Mutating a nanobody against a DUF3297 family protein

The target is a DUF3297 family protein from Rhizobacter sp., possibly just one domain of it: MNEAKQAPDMPDRLSVDPRSPHHDAAVFEHEIGIRLNGKERFDVEEYCISEGWVKVPAGRALDRKGQPLTIKLKGKVEAFYR

The starting binder is a nanobody, with both chains numbered sequentially: QVQLQESGGGLVQAGGSLRLSCAASGRTYSIRDNGWFRQAPGKEREFVAAISSNGGSTNYADSVKGRFTISRDNAKNTVYLQMNSLKPEDTAVYYCAAWGYFRPRGEFDYWGQGTQVTVSS

Structure prediction before any mutation:
Amino acid sequence: MNEAKQAPDMPDRLSVDPRSPHHDAAVFEHEIGIRLNGKERFDVEEYCISEGWVKVPAGRALDRKGQPLTIKLKGKVEAFYR
Amino acid sequence: QVQLQESGGGLVQAGGSLRLSCAASGRTYSIRDNGWFRQAPGKEREFVAAISSNGGSTNYADSVKGRFTISRDNAKNTVYLQMNSLKPEDTAVYYCAAWGYFRPRGEFDYWGQGTQVTVSS
């Protein structure tokens, strides 16, 4: 039987990008939701609760290095385990 | 952001086998799980199978259990659906789907264009 592991404390900052120092595979073993200003968002790629922002894709825009671009949206960030 | 492309559809005799592929490109690191859905003419789209990138968990619709196997090759960003013991009732357009890390399971963000599977009697 594959039981869910005990969920770690929800990190202040978390990124889906495995190359990021803020990626945490143990946290991602669980289902996570993110709210910005009380509204759930599903397109978040990174958040920081203490600094009050989420990073979301900027459409198809690319940065100077040809990598997908994100934008920060400021606000009250809540992260929770489903 | 993520593009999904199905391949491997076609015409096959009842009792036969077919393997579908779904290649992902773009922001593939944002994909947590993949699934297959199908839609027969005049019917609503229905779930077929899903696979998580974490731990290899799989789930199947009752109508395909024991006949279909979902698998993935993370090095190729590709998900497969092996379909054995095909029946005419499996005739449908098959869609690959994917969803990200912060979405409830079963609510897909991205869809492919579909590939036709036709099973003749």

Every structure and effect on binding here is a computed estimate, presumably reasonable but never measured.

1. How does the binder fare with R32N+Y101L+R105N? It ranks lower than the starting design, which remains the parent sequence, the best so far and the basis for the next variant. The mutations remove positive charges from CDR1 and CDR3 and an aromatic ring from CDR3. Neither design is placed reliably on the target, so contacts cannot explain the drop.

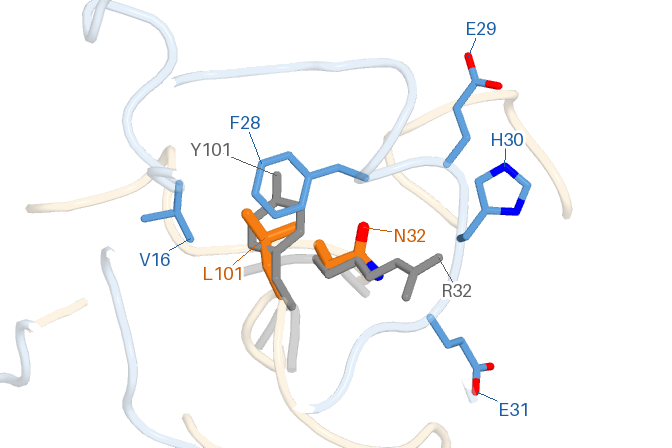
Y101L and R32N near target V16, F28, E29, H30 and E31, with old side chains in gray, new ones in orange and target residues in blue. Only one of the repeated predictions is pictured each time, with dashes for its possible hydrogen bonds; some don't hold up in repeat predictions, and the text doesn't count them.

2. What does Y101F do on its own? The variant scores about level with the parent sequence, which is retained. This CDR3 mutation keeps the ring and removes only its hydroxyl, and the way the nanobody sits on the target stays uncertain.

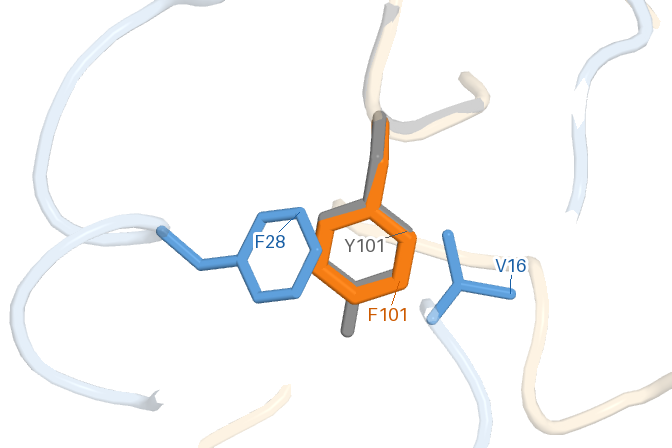
Y101F with target V16 and F28.

3. What happens when F102Y adds a hydroxyl to the next ring in CDR3? The variant is predicted to bind worse and is dropped. Tyrosine is more polar than phenylalanine, which could be costly in a buried position, but neither design has a dependable binding geometry to support that explanation.

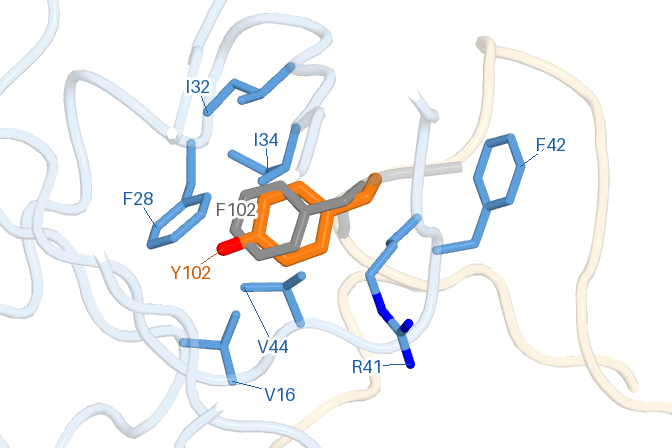
F102Y among target V16, F28, I32, I34, F42 and V44.

4. Where does R27S+P104L rank? It ranks lower, so the starting design is still the parent sequence. CDR1 trades a long, charged side chain for a short, polar one, and CDR3 loses a proline that restricts its backbone. With the binding mode still unresolved, neither mutation can be singled out.

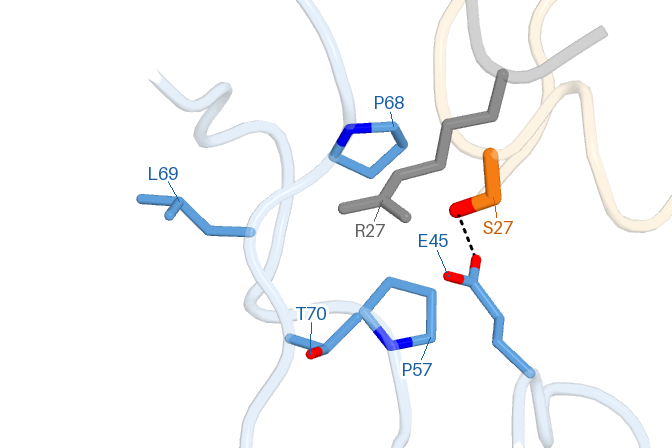
R27S near target E45, P57, P68, L69 and T70.

5. What is the effect of D33E+Y101F+F108Y? This variant ranks higher and becomes the parent sequence. The nanobody now has a well-defined position, with its F101 against the target's hydrophobic V16 and F28. Neither E33 in CDR1 nor Y108 in CDR3 touches the target consistently. Since Y101F alone made no real difference, one or both of the other mutations seem to be needed, perhaps to shape the loops, though the contacts do not show how.

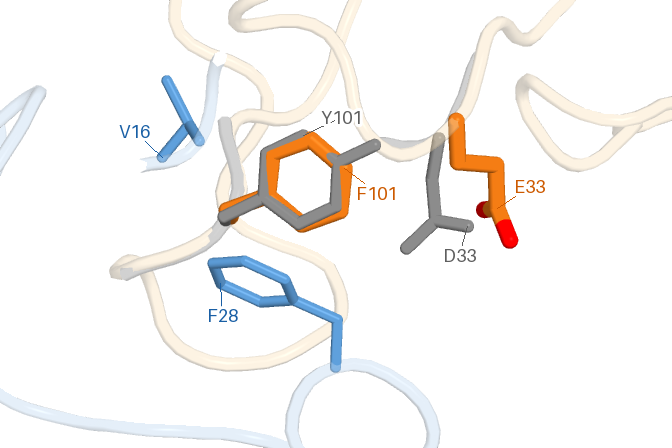
Y101F and D33E, shown with target V16 and F28.

6. How does R105H, in CDR3, compare with the new parent sequence? It ranks about the same and is not kept. The binder's arginine lies against target E31, forming a salt bridge and a backbone hydrogen bond. Histidine preserves the packing and the backbone bond, and replaces the salt bridge with another hydrogen bond. A polar partner for E31 apparently serves as well as a charged one here.

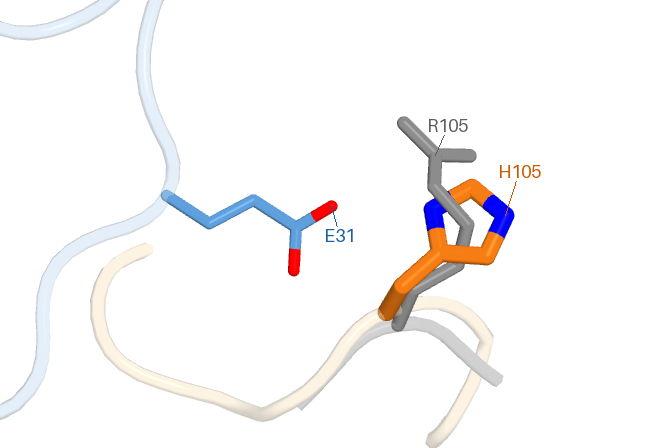
R105H beside target E31.

7. What follows from R32K in CDR1? Predicted binding is essentially unchanged, and the parent sequence stands. The binder's R32 hydrogen-bonds to the backbone of target F28 and H30 and rests against E31, whereas lysine retains only the bond to H30. Keeping a long, positive hydrogen-bond donor may be enough at this stage.

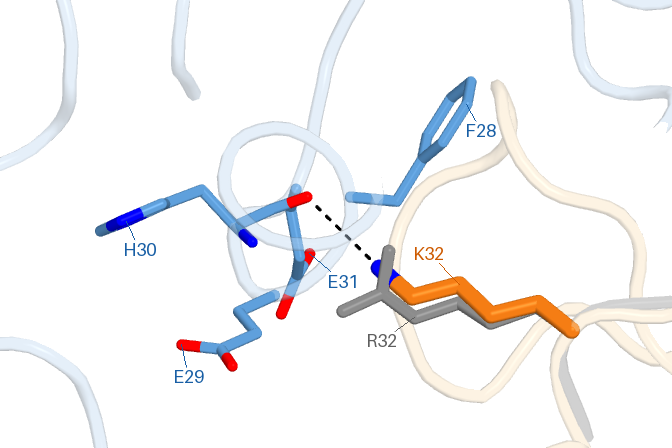
R32K with target F28, E29, H30 and E31.

8. How does the complex respond to P104R in CDR3? The variant scores on a par with the parent sequence and is set aside. The binder's proline touches target F42 and R82. Arginine keeps only the R82 contact and brings two positive charges close together, while binder W99 loses contact with target E31. These changes look unfavorable, so the contacts do not explain the even result.

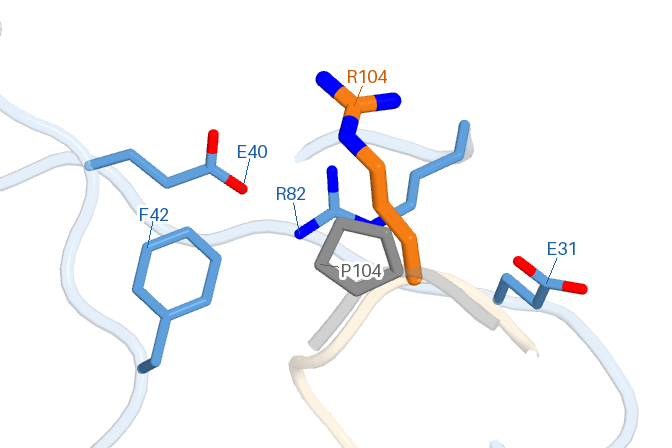
P104R near target E31, E40, F42 and R82.

9. Is R27Q, in CDR1, expected to give a stronger or a weaker binder? A stronger one is predicted, and it becomes the parent sequence. The binder's arginine forms a salt bridge with target E45 and a hydrogen bond to the L69 backbone. Glutamine gives up both, but hydrogen-bonds to E45 and still lies against E45, P57 and P68. Elsewhere, binder F102 reaches target L14 and Y47, binder Q3 meets target R60, and binder W99 leaves target E31. The shorter side chain may let the nanobody settle more snugly.

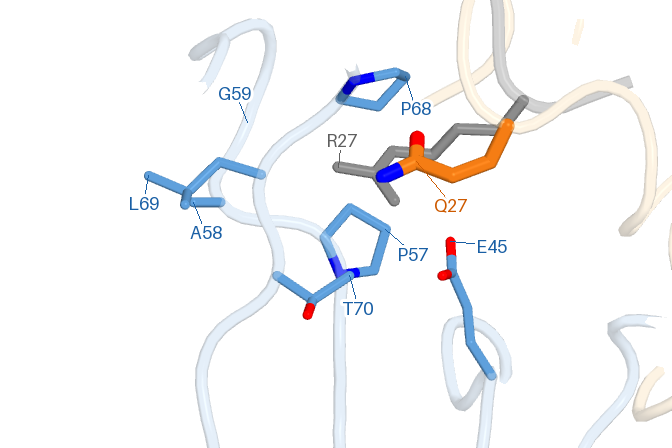
R27Q with target E45, P57, P68 and L69.

10. What does R103V do in CDR3? It is predicted to destabilize the complex, so R103 stays. The binder's arginine lies against the ring of target F42, while valine only grazes F42 and R82. Binder F102 also loses contact with target Y47. A short, branched side chain probably lacks the reach to cover F42 as arginine does.

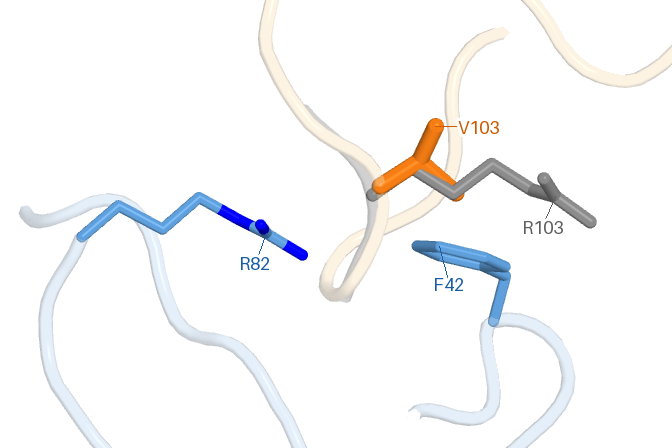
R103V beside target F42 and R82.

11. How does S30G+F101W+F102H score? It scores far below the parent sequence and is discarded. In the parent, binder S30 in CDR1 only brushes target V16, and F101 meets V16 and F28. Binder F102 nestles among target L14, V16, F28, I32, I34, V44 and Y47, with a backbone hydrogen bond to R82. The variant has no reliable placement. Putting a polar histidine in that hydrophobic pocket is a plausible cause, but the other mutations may contribute.

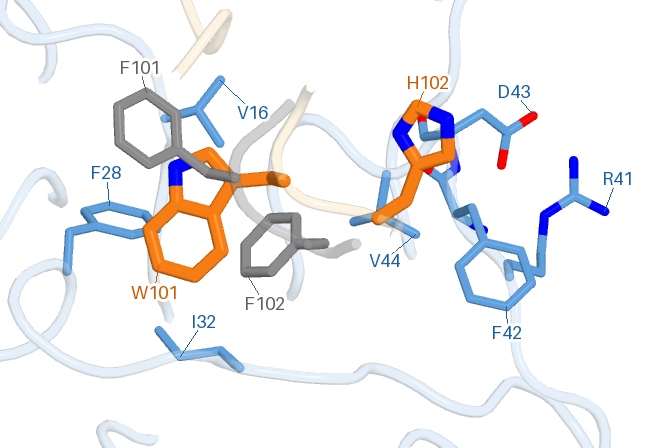
F102H and F101W, with the variant laid onto the earlier design's pose, near target V16, F28, I32, F42 and V44.

12. What comes of Y29K in CDR1? The variant is expected to be a weaker binder, and the tyrosine is retained. Binder Y29 lies across target V16, D17 and E45 and hydrogen-bonds to E45. Lysine gains a salt bridge to D17, but loses V16 and E45 and approaches the positive target R19. Contacts shift elsewhere too, with binder F102 again leaving target Y47. The new charge pair apparently cannot make up for the ring and its hydroxyl.

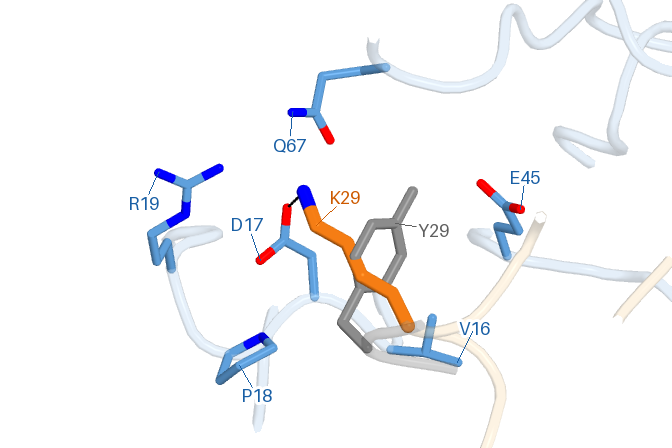
Y29K with target V16, D17, P18, R19 and E45.

13. How does P104E in CDR3 affect the ranking? The variant ranks lower and is not carried forward. Glutamate still touches target R82, but forms no salt bridge with it and loses the proline's contact with F42. Arginine also lost F42 without a penalty, so that loss is an incomplete explanation. A negative charge may be unwelcome in a loop that faces target E31.

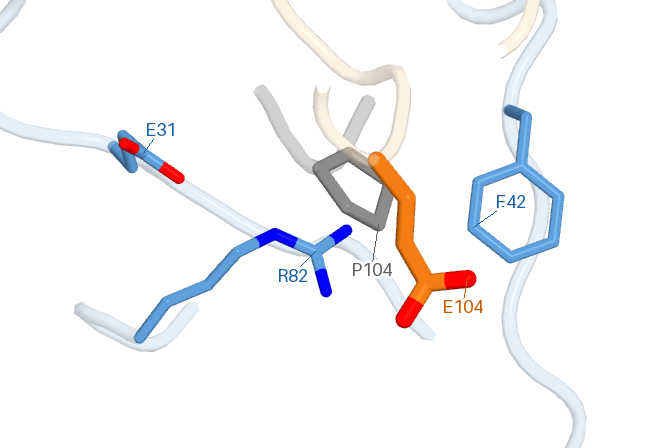
P104E near target E31, F42 and R82.

14. What is predicted for Y29F+S30N+F102Y? The variant is predicted to bind far worse, leaving the parent sequence in place. It can no longer be positioned with confidence. Y29F removes the hydroxyl that can bond to target E45, S30N enlarges a residue that skims target V16, and F102Y adds a hydroxyl at the hydrophobic pocket. F102Y alone also lowered the starting design's rank, making it a suspect, though its share here is unknown.

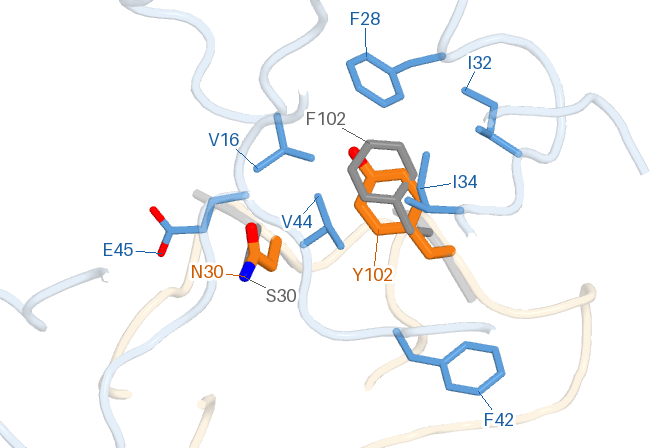
F102Y and S30N with target V16, F28, I32, I34, V44 and E45.

15. How does the single mutation F102W fare? It ranks far lower, and the parent sequence keeps its phenylalanine. That ring fills the pocket around target V16, F28, I32, I34 and V44, whereas the tryptophan variant has no trustworthy binding geometry. The larger ring may be hard to accommodate with the surrounding binder residues as they stand.

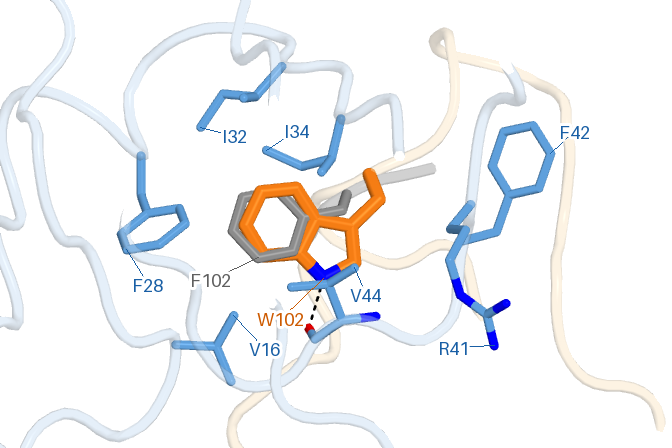
F102W among target V16, F28, I32, I34, F42 and V44.

16. What results from R32S+F102H+R105N? This variant scores far below the parent sequence and is dropped. The mutations replace the binder's hydrogen-bond donor to the target F28 and H30 backbone, its pocket-filling phenylalanine, and an arginine paired with target E31. The predicted arrangement becomes unreliable, and any of these losses could be responsible.

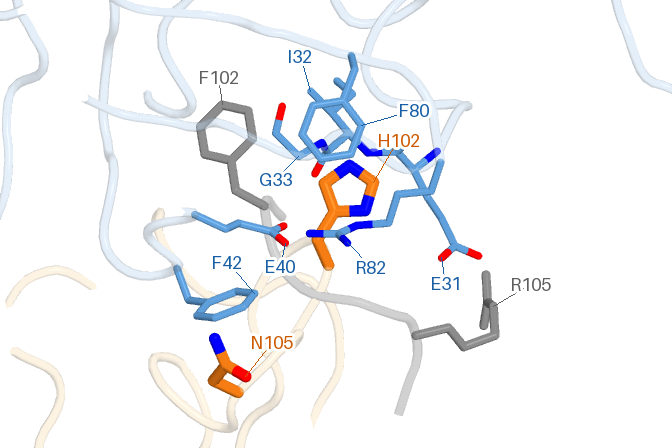
F102H and R105N, with the variant laid onto the earlier design's pose, near target E31, I32, G33, F42 and R82.

17. What difference does W99R make in CDR3? The variant ranks far higher and takes over as the parent sequence. The binder's W99 has no consistent contact with the target, but R99 forms a salt bridge with target E31, and binder R32 gains one too. Binder F102 loses target L14 and Y47, and binder R105 loses its backbone hydrogen bond to E31. Concentrating positive charge around this glutamate appears to outweigh those losses comfortably.

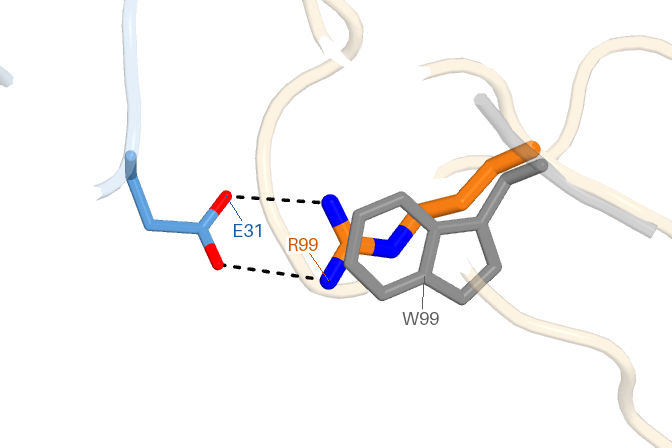
W99R beside target E31.

18. What does F101W+F102W do to this parent sequence? The pair is predicted to stabilize the complex and is kept. Binder W101 holds the same contacts with target V16 and F28. Binder W102 gives up F28 but retains V16, I32, I34, V44 and the backbone bond to R82. It also reaches target G33, F42 and Y47 and hydrogen-bonds to the V44 backbone, something a phenylalanine ring cannot do. Binder Y29 gains target P18, while binder Q1, Q3 and Q27 lose contact with target G59, R60 and E45, respectively. Because F102W alone fared so badly earlier, its fit presumably depends on W101, R99 or both, and neither new tryptophan can take sole credit.

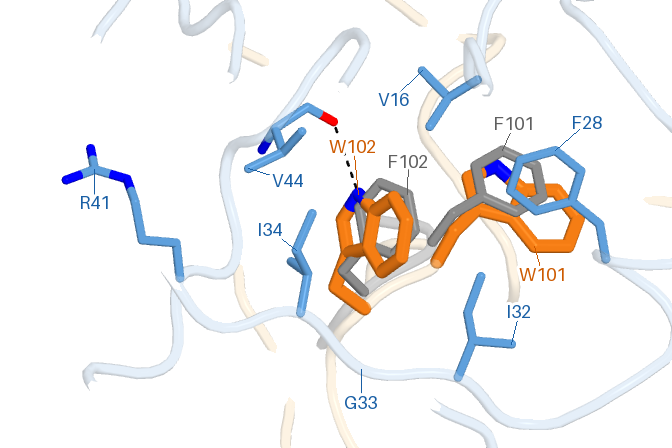
F102W and F101W with target V16, F28, I32, G33, I34 and V44.

The best design overall carries R27Q+D33E+W99R+Y101W+F102W+F108Y, ranks far higher than the start and has a confidently predicted interface: QVQLQESGGGLVQAGGSLRLSCAASGQTYSIRENGWFRQAPGKEREFVAAISSNGGSTNYADSVKGRFTISRDNAKNTVYLQMNSLKPEDTAVYYCAARGWWRPRGEYDYWGQGTQVTVSS

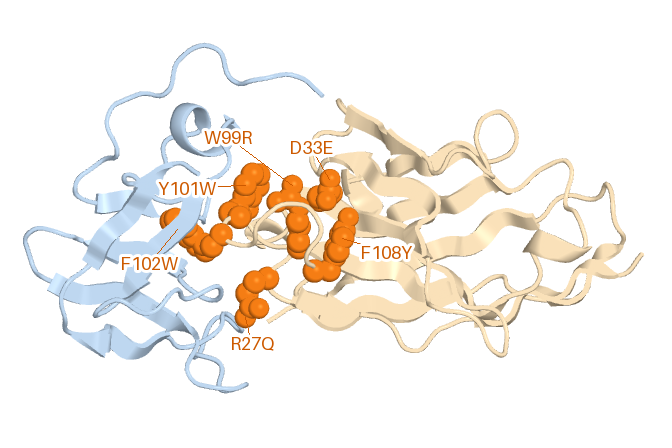
The whole final complex, with the target in pale blue, the binder in pale orange and side chains that differ from the start as orange spheres.

Against this target, the predictions favor aromatic residues at binder positions 101 and 102, the first covering target V16 and F28 and the second filling the pocket lined by V16, I32, I34 and V44. Paired tryptophans rank highest, but only in a design that already has R99, and phenylalanine is the safer choice at 102 otherwise. They also favor positive charge around target E31, supplied by binder R99, R32 and R105. Arginine at 99 brings the largest gain from a single mutation, while lysine at 32 and histidine at 105 were tolerated before it was added.

Around that core, the predictions prefer binder Y29 for its ring and its hydrogen bond to target E45, glutamine over arginine at binder position 27 near target P68, and the long binder R103 against target F42. Binder E33 and Y108 are carried along without an established individual role. They argue against lysine at 29, valine at 103 and glutamate at 104, and every variant with histidine or tyrosine at 102 ranks lower, although histidine was never tried alone.